Side-chain swaps in a minibinder against a GFA family protein

The target is a GFA family protein from Alphaproteobacteria.

Target sequence: MIQASCHCGAVRMEIDQAPPQVTDCNCGLCHKLGVLWAYYQQPQVRMTGETVAYMQGDRTLTSHHCPTCGCTTHWQTLNPKSQRMAVNARLMPPELLAGMTVEKLDGAHDFEVLGHYAFGTLPTG

Starting binder sequence: QLAPEREAEELQREMLQDPRRRRHYRRFLRANEPSPDESPAETFNDFLDLQTDEYLRRQYSPEQVAELQRLMRRFRRALRELRRLRRQ

Backbone model:
């Protein structure tokens, strides 16, 4: 069980378990947001607080943020057959990311995996 | 392999020759983690259901939208026939 929150504390998440890895996507939105995604099914993440949804152009999912402090919190699918979602792992306790496997995803082009690296090859902030 | 299944696969391949649509379909697959029990045609139809007419008109020329809509109609017809045959 891990706890995550936006900076101001208005949005909180209780998460069943630490993710096995996180994803660093280089697509335009993810690059601008500066997020690392941890994937879950929706029941694994219990959220409190209100978020604002942003729908990207292909309309497959919404990304969400805290209306007070602006932190990106999660995205979730618009496909009614799926409960897949992702949490912004940067909202998790910073020590959780130490040594975490990071999947580098080429979202700018074709969503292929470019490789993996260990978080902590650079100073975290 | 049933004939409408083969036709649906061919139409899916034709629609995915467009690099933008192929990229968005890969994003859809990554985001949704579709059930392994669902046929590829059903999964692709779920993706097409998110491609609303409003969205398509914003992304493509009228000629491209018309051609895509023709392919989508053929694909959905093939999928309906496949569903009917599998219920027998």
């Amino acid at each position: 069980m891990i706890q995550a929150s936006c900076h101001c504390g208005a949005v909180r998440m209780e998460i069943d378990q630490a993710p096995p890895q996180v994803t660093d996507c280089n697509c335009g939105l993810c690059h601008k947001l500066g997020v690392l995604w941890a994937y879950y099914q929706q029941p694994q993440v219990r959220m409190t607080g209100e978020t604002v949804a942003y729908m990207q152009g292909d309309r497959t999912l919404t990304s969400h943020h805290c209306p007070t402090c602006g932190c990106t919190t999660h995205w979730q699918t618009l496909n009614p057959k799926s409960q897949r979602m992702a949490v912004n792992a940067r909202l998790m306790p910073p020590e959780l990311l130490a040594g975490m496997t990071v999947e580098k995803l080429d979202g700018a082009h074709d969503f292929e995996v470019l490789g993996h690296y260990a978080f902590g090859t650079l100073p975290t902030g | 392999q049933l004939a409408p299944e083969r036709e649906a696969e061919e139409l899916q391949r034709e629609m995915l020759q467009d690099p933008r649509r192929r990229r968005h379909y890969r994003r859809f697959l990554r985001a949704n983690e579709p059930s392994p029990d669902e046929s590829p045609a059903e999964t692709f139809n779920d993706f097409l259901d998110l491609q609303t007419d409003e969205y398509l008109r914003r992304q493509y020329s009228p000629e491209q939208v018309a051609e895509l809509q023709r392919l989508m109609r053929r694909f959905r017809r093939a999928l309906r026939e496949l569903r009917r045959l599998r219920r027998q």

All structures and binding outcomes here come from computation rather than experiment.

The first variant, R27D, R30K and D46E, is likely very detrimental to binding relative to the starting design. In that design, binder Arg27 forms a salt bridge with target Asp58, Arg30 with target Glu103, and Asp46 with target Lys81. The variant cannot be placed reliably on the target. Repulsion between the new Asp27 and Asp58 is a plausible cause, though the swaps cannot be separated.

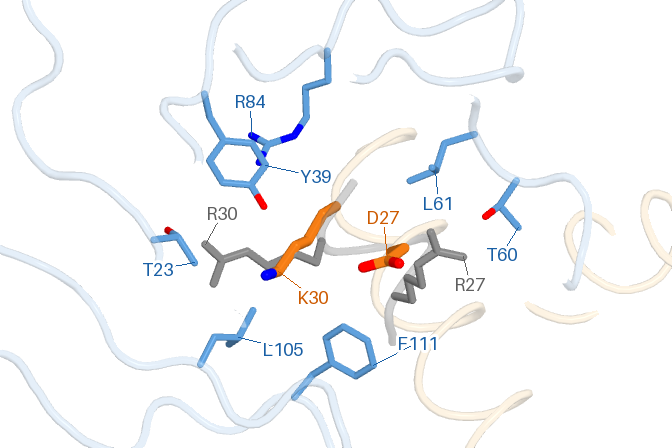
R30K and R27D near target Thr23, Tyr39, Leu61 and Phe111, with old side chains gray, new ones orange and target residues blue. Here and below, any dashes link polar atoms that lie close in one sampled model; only those that persist from model to model count as bonds in the text.

According to the prediction, R26T, E33Q and L50Q make the binder no better or worse at holding the target. Binder Thr26 gives up the arginine's salt bridges to target Asp110 and Glu112 but still touches Phe111. Gln33 trades a salt bridge with target Arg84 for a hydrogen bond, while Gln50 only grazes target Thr60, where leucine rested. These salt bridges appear dispensable. The starting design remains the current lead.

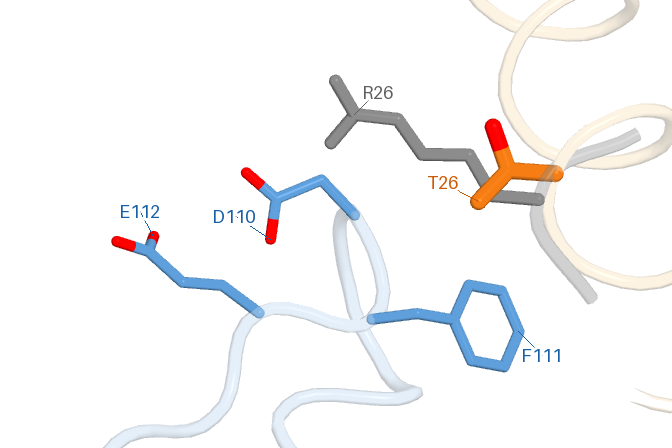
R26T beside target Asp110, Phe111 and Glu112.

Judged against the current lead, the predicted hold of the R27M, R30L and T52V variant is neither firmer nor looser. The binder loses its salt bridges to target Asp58 and Glu103. In exchange, Met27 lies against target Thr60 and Phe111, Leu30 also reaches Phe111, and Val52 settles against target Arg59. Nonpolar contact may compensate for the lost charge pairs. The swaps are not kept.

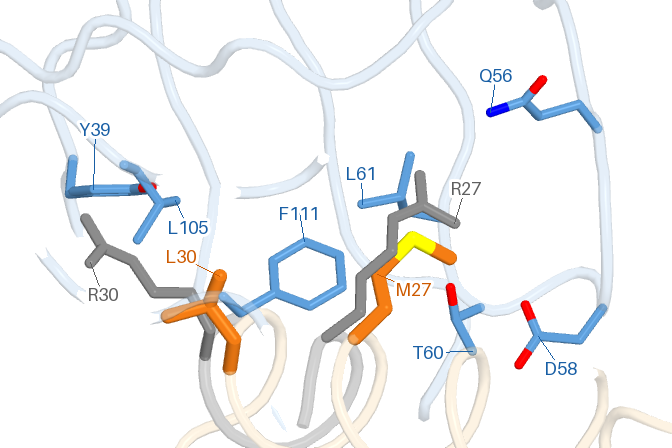
R30L and R27M among target Tyr39, Asp58, Thr60 and Phe111.

Carrying A31K, D46E and L50Y, the modelled complex appears less stable than the current lead. Binder Ala31 originally sits against target Trp75, Asp46 pairs with target Lys81, and Leu50 touches target Thr60. Each replacement is larger, and no dependable binding geometry emerges. A long, charged lysine may fit poorly where a methyl group met the tryptophan, but that remains an inference.

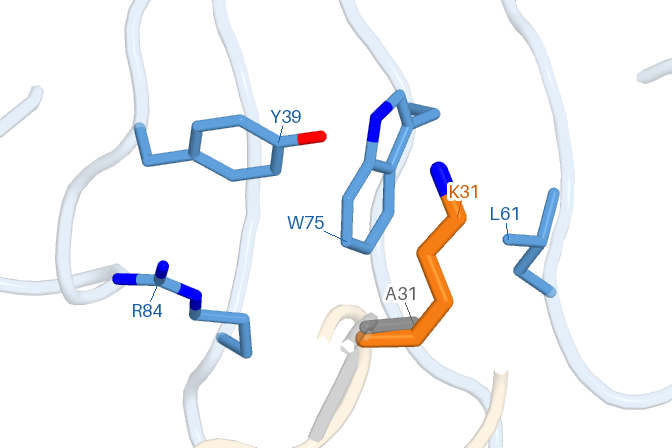
A31K near target Tyr39, Leu61, Trp75 and Arg84.

Grafting R23I, R27F and R30Y onto the current lead leaves its predicted grip unchanged. Binder Ile23 loses the arginine's hydrogen bonds to the backbone of target Gly107 and His109, but still touches His109. Phe27 covers target Thr60, Leu61 and Phe111, while Tyr30 hydrogen-bonds to target Tyr39 and contacts Leu105 and Phe111. This partly hydrophobic surface seems to accept rings about as well as arginines, and the current lead stands.

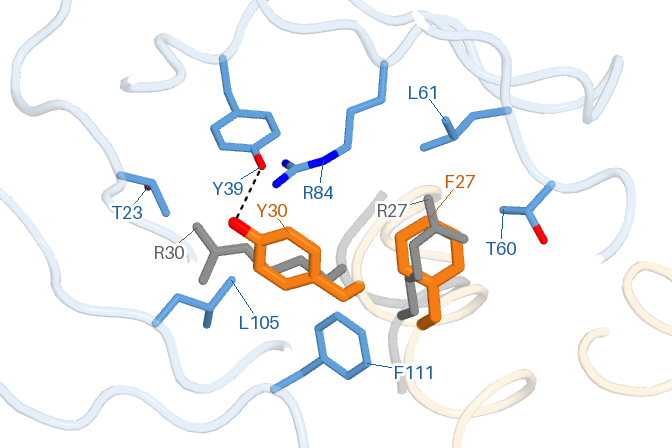
R30Y and R27F against target Tyr39, Thr60, Leu61, Leu105 and Phe111.

The combination R23M, E33F and E38R is likely, relative to the current lead, very detrimental to binding. It removes the hydrogen-bonding group of binder Arg23 and the acids that pair with target Arg84 and Lys81. The variant's position is too uncertain to read new contacts. Arg38 would put a positive charge near Lys81, which may add repulsion to the lost attractions.

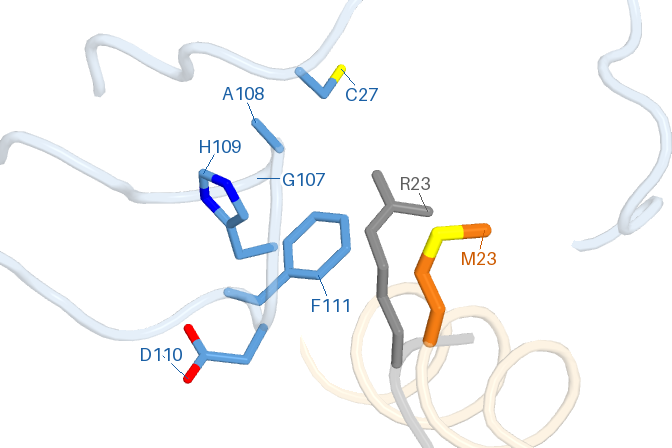
R23M beside target Gly107, Ala108, His109 and Phe111.

According to the prediction, R26K, Y55I and Q69N make the binder no better or worse at holding the target. Binder Lys26 keeps its charge yet only brushes target Asp110 and Phe111, again suggesting that the salt bridges here add little. Ile55 retains the tyrosine's contact with target Arg59 but loses Gly57 and Asp58. Binder position 69 has no lasting contact with either side chain. None of these swaps is retained.

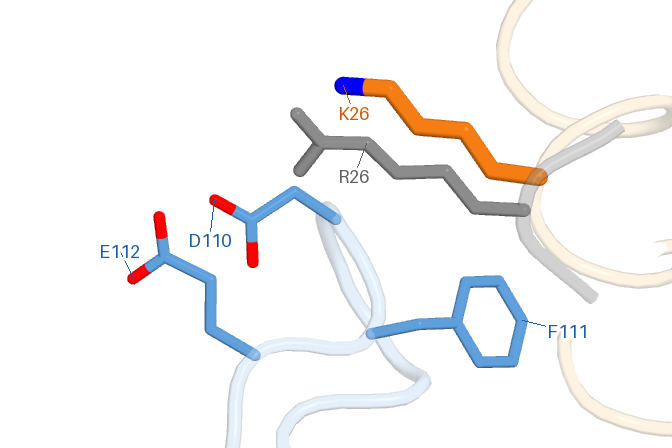
R26K beside target Asp110, Phe111 and Glu112.

Judged against the current lead, the R27L, F28N and Y55Q variant has a looser predicted hold. Binder Leu27 touches target Thr60 and Phe111, as the tolerated methionine did, and Gln55 gains hydrogen bonds to the backbone of target Gly57 and Asp58. Asn28, however, scarcely reaches target Thr60, whereas Phe28 spanned both Thr60 and Asn79. Binder Leu50 also loses Thr60, so thinner coverage of that residue may explain the decline.

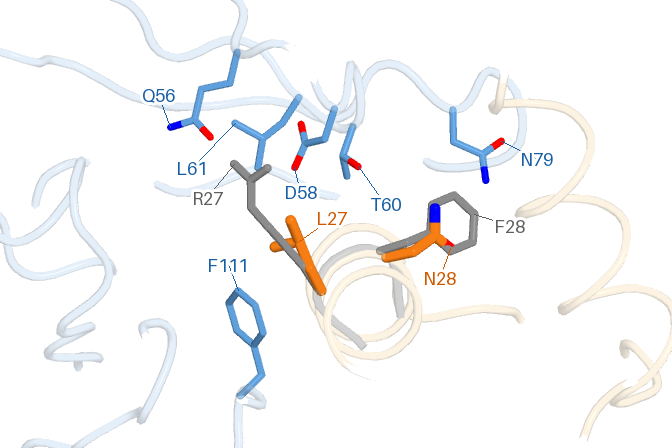
R27L and F28N near target Asp58, Thr60, Asn79 and Phe111.

Carrying H24R, R27E and F28N, the modelled complex appears far less stable than the current lead. Binder His24 and Arg27 both originally contact target Asp58, and the variant finds no well-defined position. It combines two suspects from earlier variants, an acid facing Asp58 and the loss of the Phe28 ring. Any attraction between Arg24 and Asp58 seems insufficient to offset them.

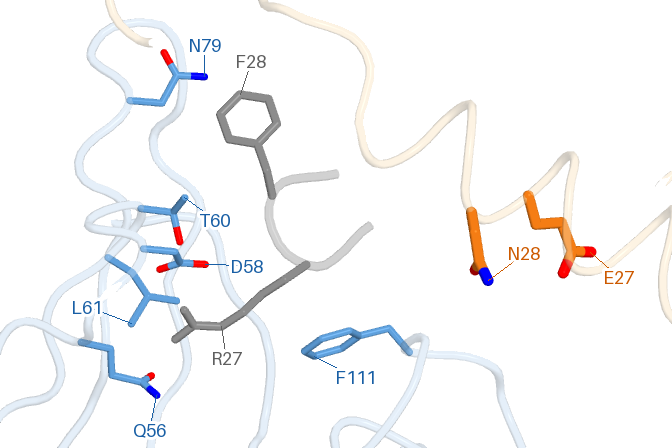
R27E and F28N, laid onto the earlier design's pose, near target Asp58, Thr60 and Asn79.

Grafting R23K, R27Q and E38R onto the current lead loosens its predicted grip. Binder Lys23 lacks the broad hydrogen-bonding group that arginine offers the target backbone, and Gln27 cannot form a salt bridge with target Asp58. The new contacts are unresolved. As in the earlier variant with Arg38, a like charge near target Lys81 may contribute.

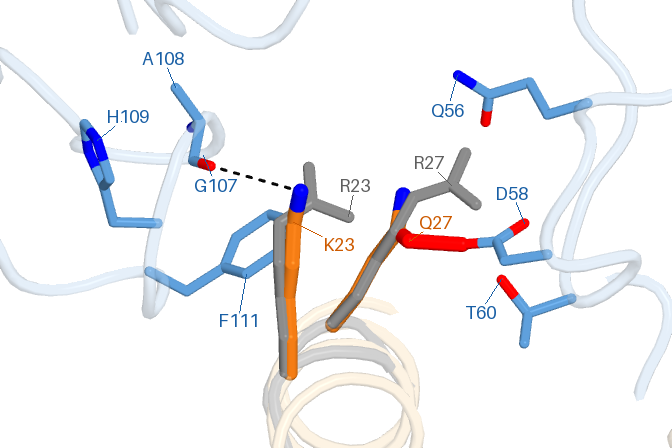
R23K and R27Q near target Gln56, Asp58, His109 and Phe111.

The combination P19R, N32S and E38F is likely, relative to the current lead, beneficial for binding. Binder Asn32 hydrogen-bonded to target Thr77; the smaller Ser32 bonds to Asn79 and, through a backbone hydrogen bond, to Ser82. Neighbouring binder Ala31 gains a backbone hydrogen bond to Thr77, suggesting that the end of the binder's second helix seats better. Phe38 lies against target Lys81 in place of the salt bridge, and Arg19 grazes target His109, which proline did not steadily reach. This variant becomes the current lead.

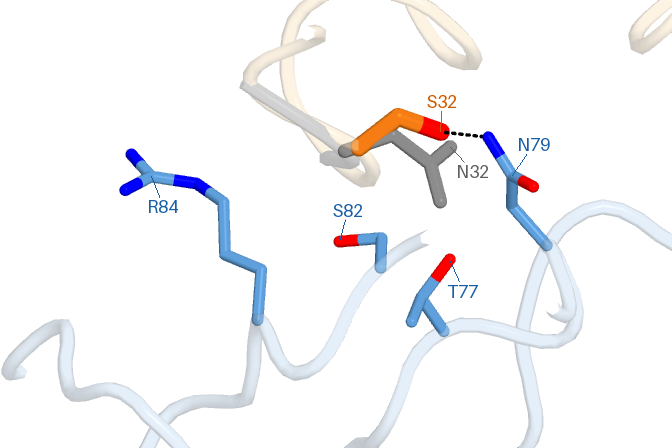
N32S among target Thr77, Asn79, Ser82 and Arg84.

According to the prediction, R19P, R20E and S32N make the binder much worse at holding the target. Binder Asn32 hydrogen-bonds to target Thr77 and Asn79, but the backbone bonds from position 32 to Ser82 and from Ala31 to Thr77 disappear. Binder Arg23 also loses its bond to target His109. Neither Pro19 nor Glu20 steadily touches the target. The result fits a preference for serine at 32, although indirect effects of the other swaps remain possible.

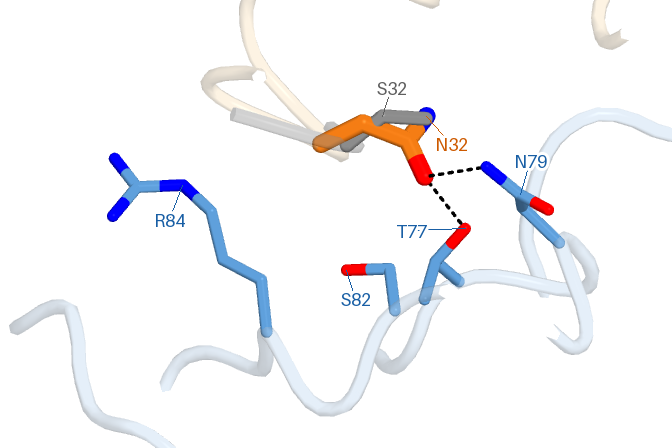
S32N among target Thr77, Asn79, Ser82 and Arg84.

Judged against the current lead, the R26L, F38E and Y55N variant has a firmer predicted hold. Binder Leu26 keeps the arginine's contact with target Asp110 and Phe111 without its hydrogen bond, and Glu38 restores the salt bridge to target Lys81. Asn55 replaces the tyrosine's surface contact with a hydrogen bond to the backbone of target Gly57. Binder Phe47 also reaches target Thr60. The gain cannot be assigned to one swap, and all three pass into the new current lead.

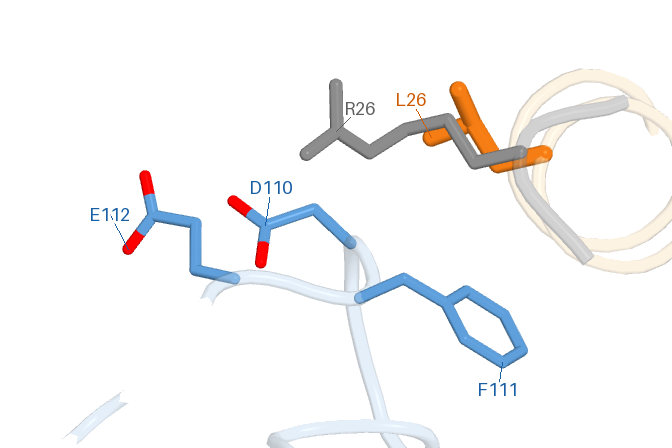
R26L beside target Asp110, Phe111 and Glu112.

Carrying L26M, F28E and E33L, the modelled complex appears far less stable than the current lead, and its geometry is unreliable. Methionine is a mild substitute for binder Leu26, but Glu28 puts a charge where a ring covered target Thr60 and Asn79. Leu33 can offer target Arg84 neither a salt bridge nor the side-chain hydrogen bond that glutamine supplied. Either of the latter changes could account for the loss.

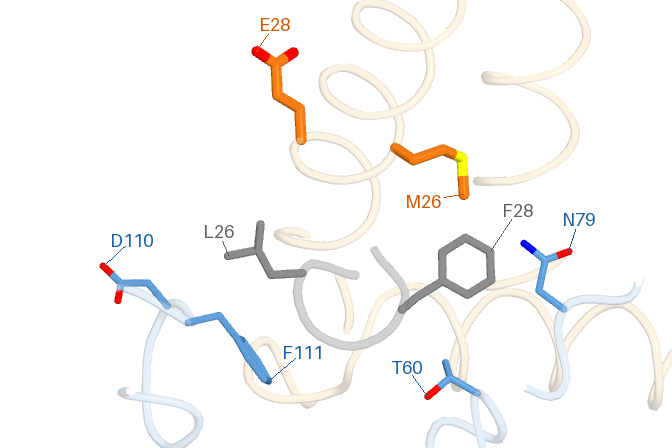
F28E and L26M, laid onto the earlier design's pose, near target Thr60, Asn79, Asp110 and Phe111.

Grafting R23I, A31I and S32N onto the current lead greatly loosens its predicted grip. Binder Ile23 gives up hydrogen bonds to the backbone of target Gly107 and Ala108, though isoleucine was tolerated earlier. Ile31 adds contact with target Leu61 and a backbone bond to Arg84, but loses the one to Thr77. Asn32 again lacks the backbone bond to target Ser82. Extra bulk at these adjacent binder positions may disturb the fit of the helix end.

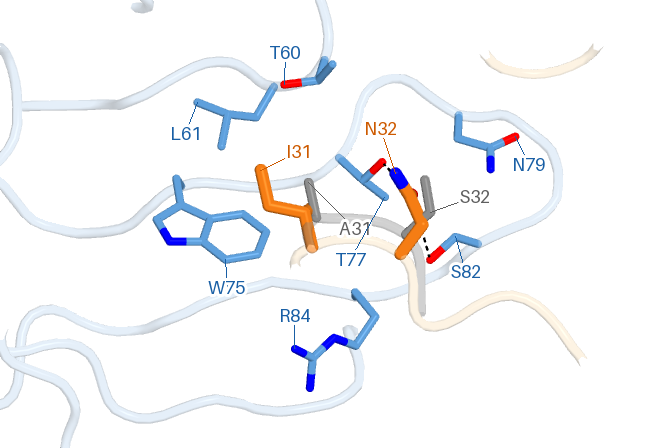
A31I and S32N near target Leu61, Trp75, Thr77, Asn79 and Ser82.

The combination R23L, F28N and E38H is likely, relative to the current lead, very detrimental to binding. It removes the binder side chains that hydrogen-bond to target Gly107 and Ala108, cover Thr60 and Asn79, and pair with Lys81. No trustworthy arrangement results, so the cause is uncertain, but Asn28 once more accompanies a decline.

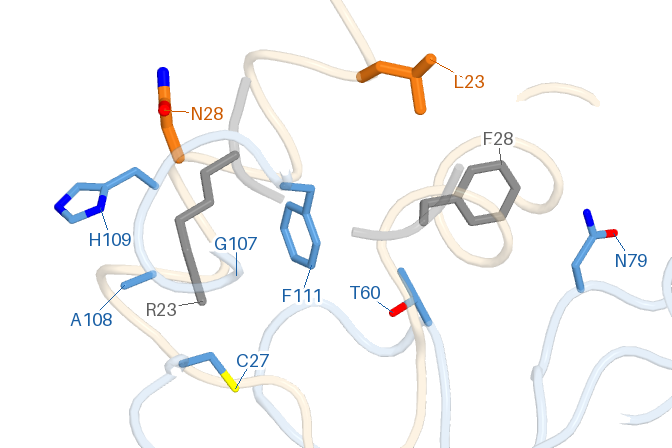
R23L and F28N, laid onto the earlier design's pose, near target Thr60, Asn79, Gly107 and His109.

According to the prediction, Q12M, Q59Y and E81A make the binder better at holding the target. Binder Tyr59 rests against target Gly57, where glutamine made no lasting contact. Glycine leaves its backbone exposed, which may suit a flat ring. Binder positions 12 and 81 have no steady target contact before or after, so contacts cannot explain any contribution from them. This variant becomes the current lead.

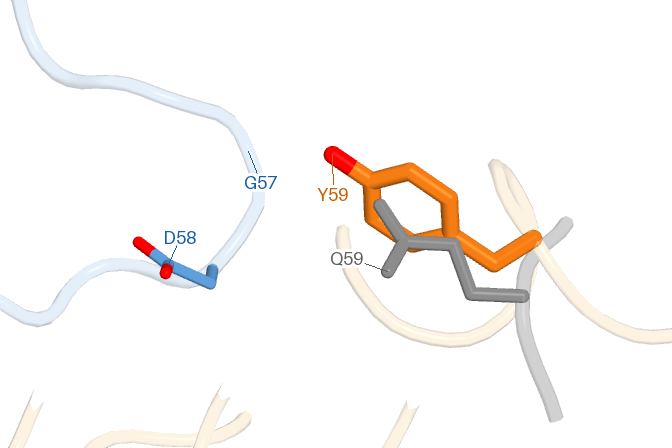
Q59Y beside target Gly57 and Asp58, with the old binder laid onto the new pose.

Judged against the current lead, the H24M, A31S and S32T variant has a looser predicted hold. Binder Met24 touches target Asp58 as histidine did, and Thr32 keeps the serine's hydrogen bonds but loses close packing with target Asn79. Ser31 still meets target Trp75 but lacks the backbone bond to Thr77, and binder Arg23 loses contact with target His109. Even small additions at 31 and 32 may upset the fit, and the swaps are dropped.

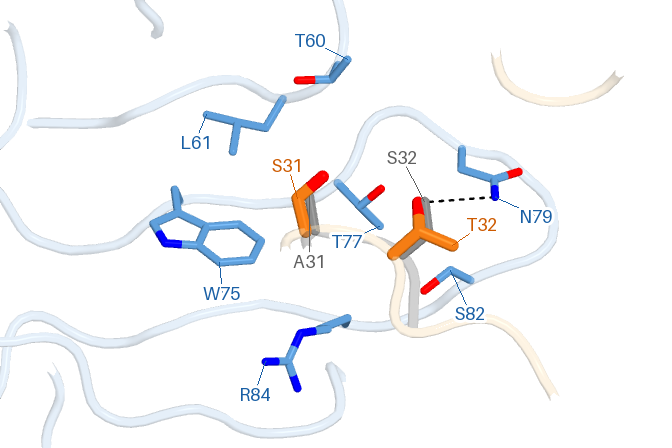
A31S and S32T near target Trp75, Thr77, Asn79 and Ser82.

The best design overall carries Q12M, P19R, R26L, N32S, Y55N, Q59Y and E81A, with Glu38 restored. It is predicted to bind far better than the starting design, and its modelled interface is well defined.

Final binder sequence: QLAPEREAEELMREMLQDRRRRRHYLRFLRASEPSPDESPAETFNDFLDLQTDENLRRYYSPEQVAELQRLMRRFRRALRALRRLRRQ

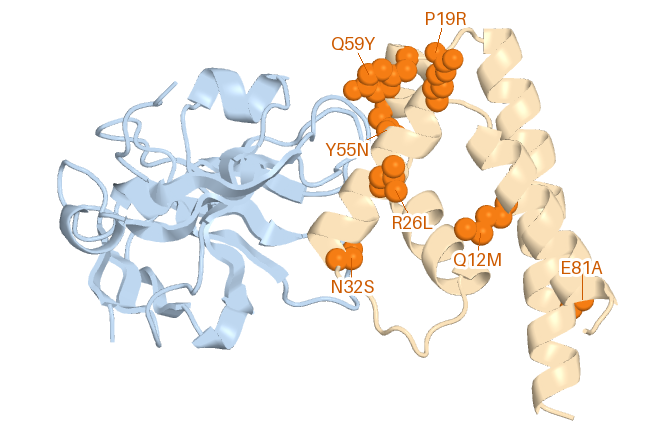
The whole final complex, with the target pale blue, the binder pale orange and side chains that differ from the start as orange spheres.

The predictions favor an interface carried by the binder's second helix, although every position was changed in combination with others. Phe28 suits target Thr60 and Asn79, and every variant replacing it fares worse. The small pair Ala31 and Ser32 suits target Trp75, Thr77, Asn79 and Ser82, while larger residues there accompany losses. Arg23 is the safest partner for the target backbone around Gly107. Binder positions 27 and 30 accept arginine, or the hydrophobic pairs methionine with leucine and phenylalanine with tyrosine. Position 26 needs no charge, and leucine serves against target Phe111.

Around this helix, the predictions favor binder Glu33 or a glutamine beside target Arg84, Glu38 and Asp46 beside target Lys81, and Asn55 and Tyr59 at target Gly57. They disfavor an acid at binder position 27, arginine at 38, polar or charged replacements for Phe28, and added bulk at 31 and 32.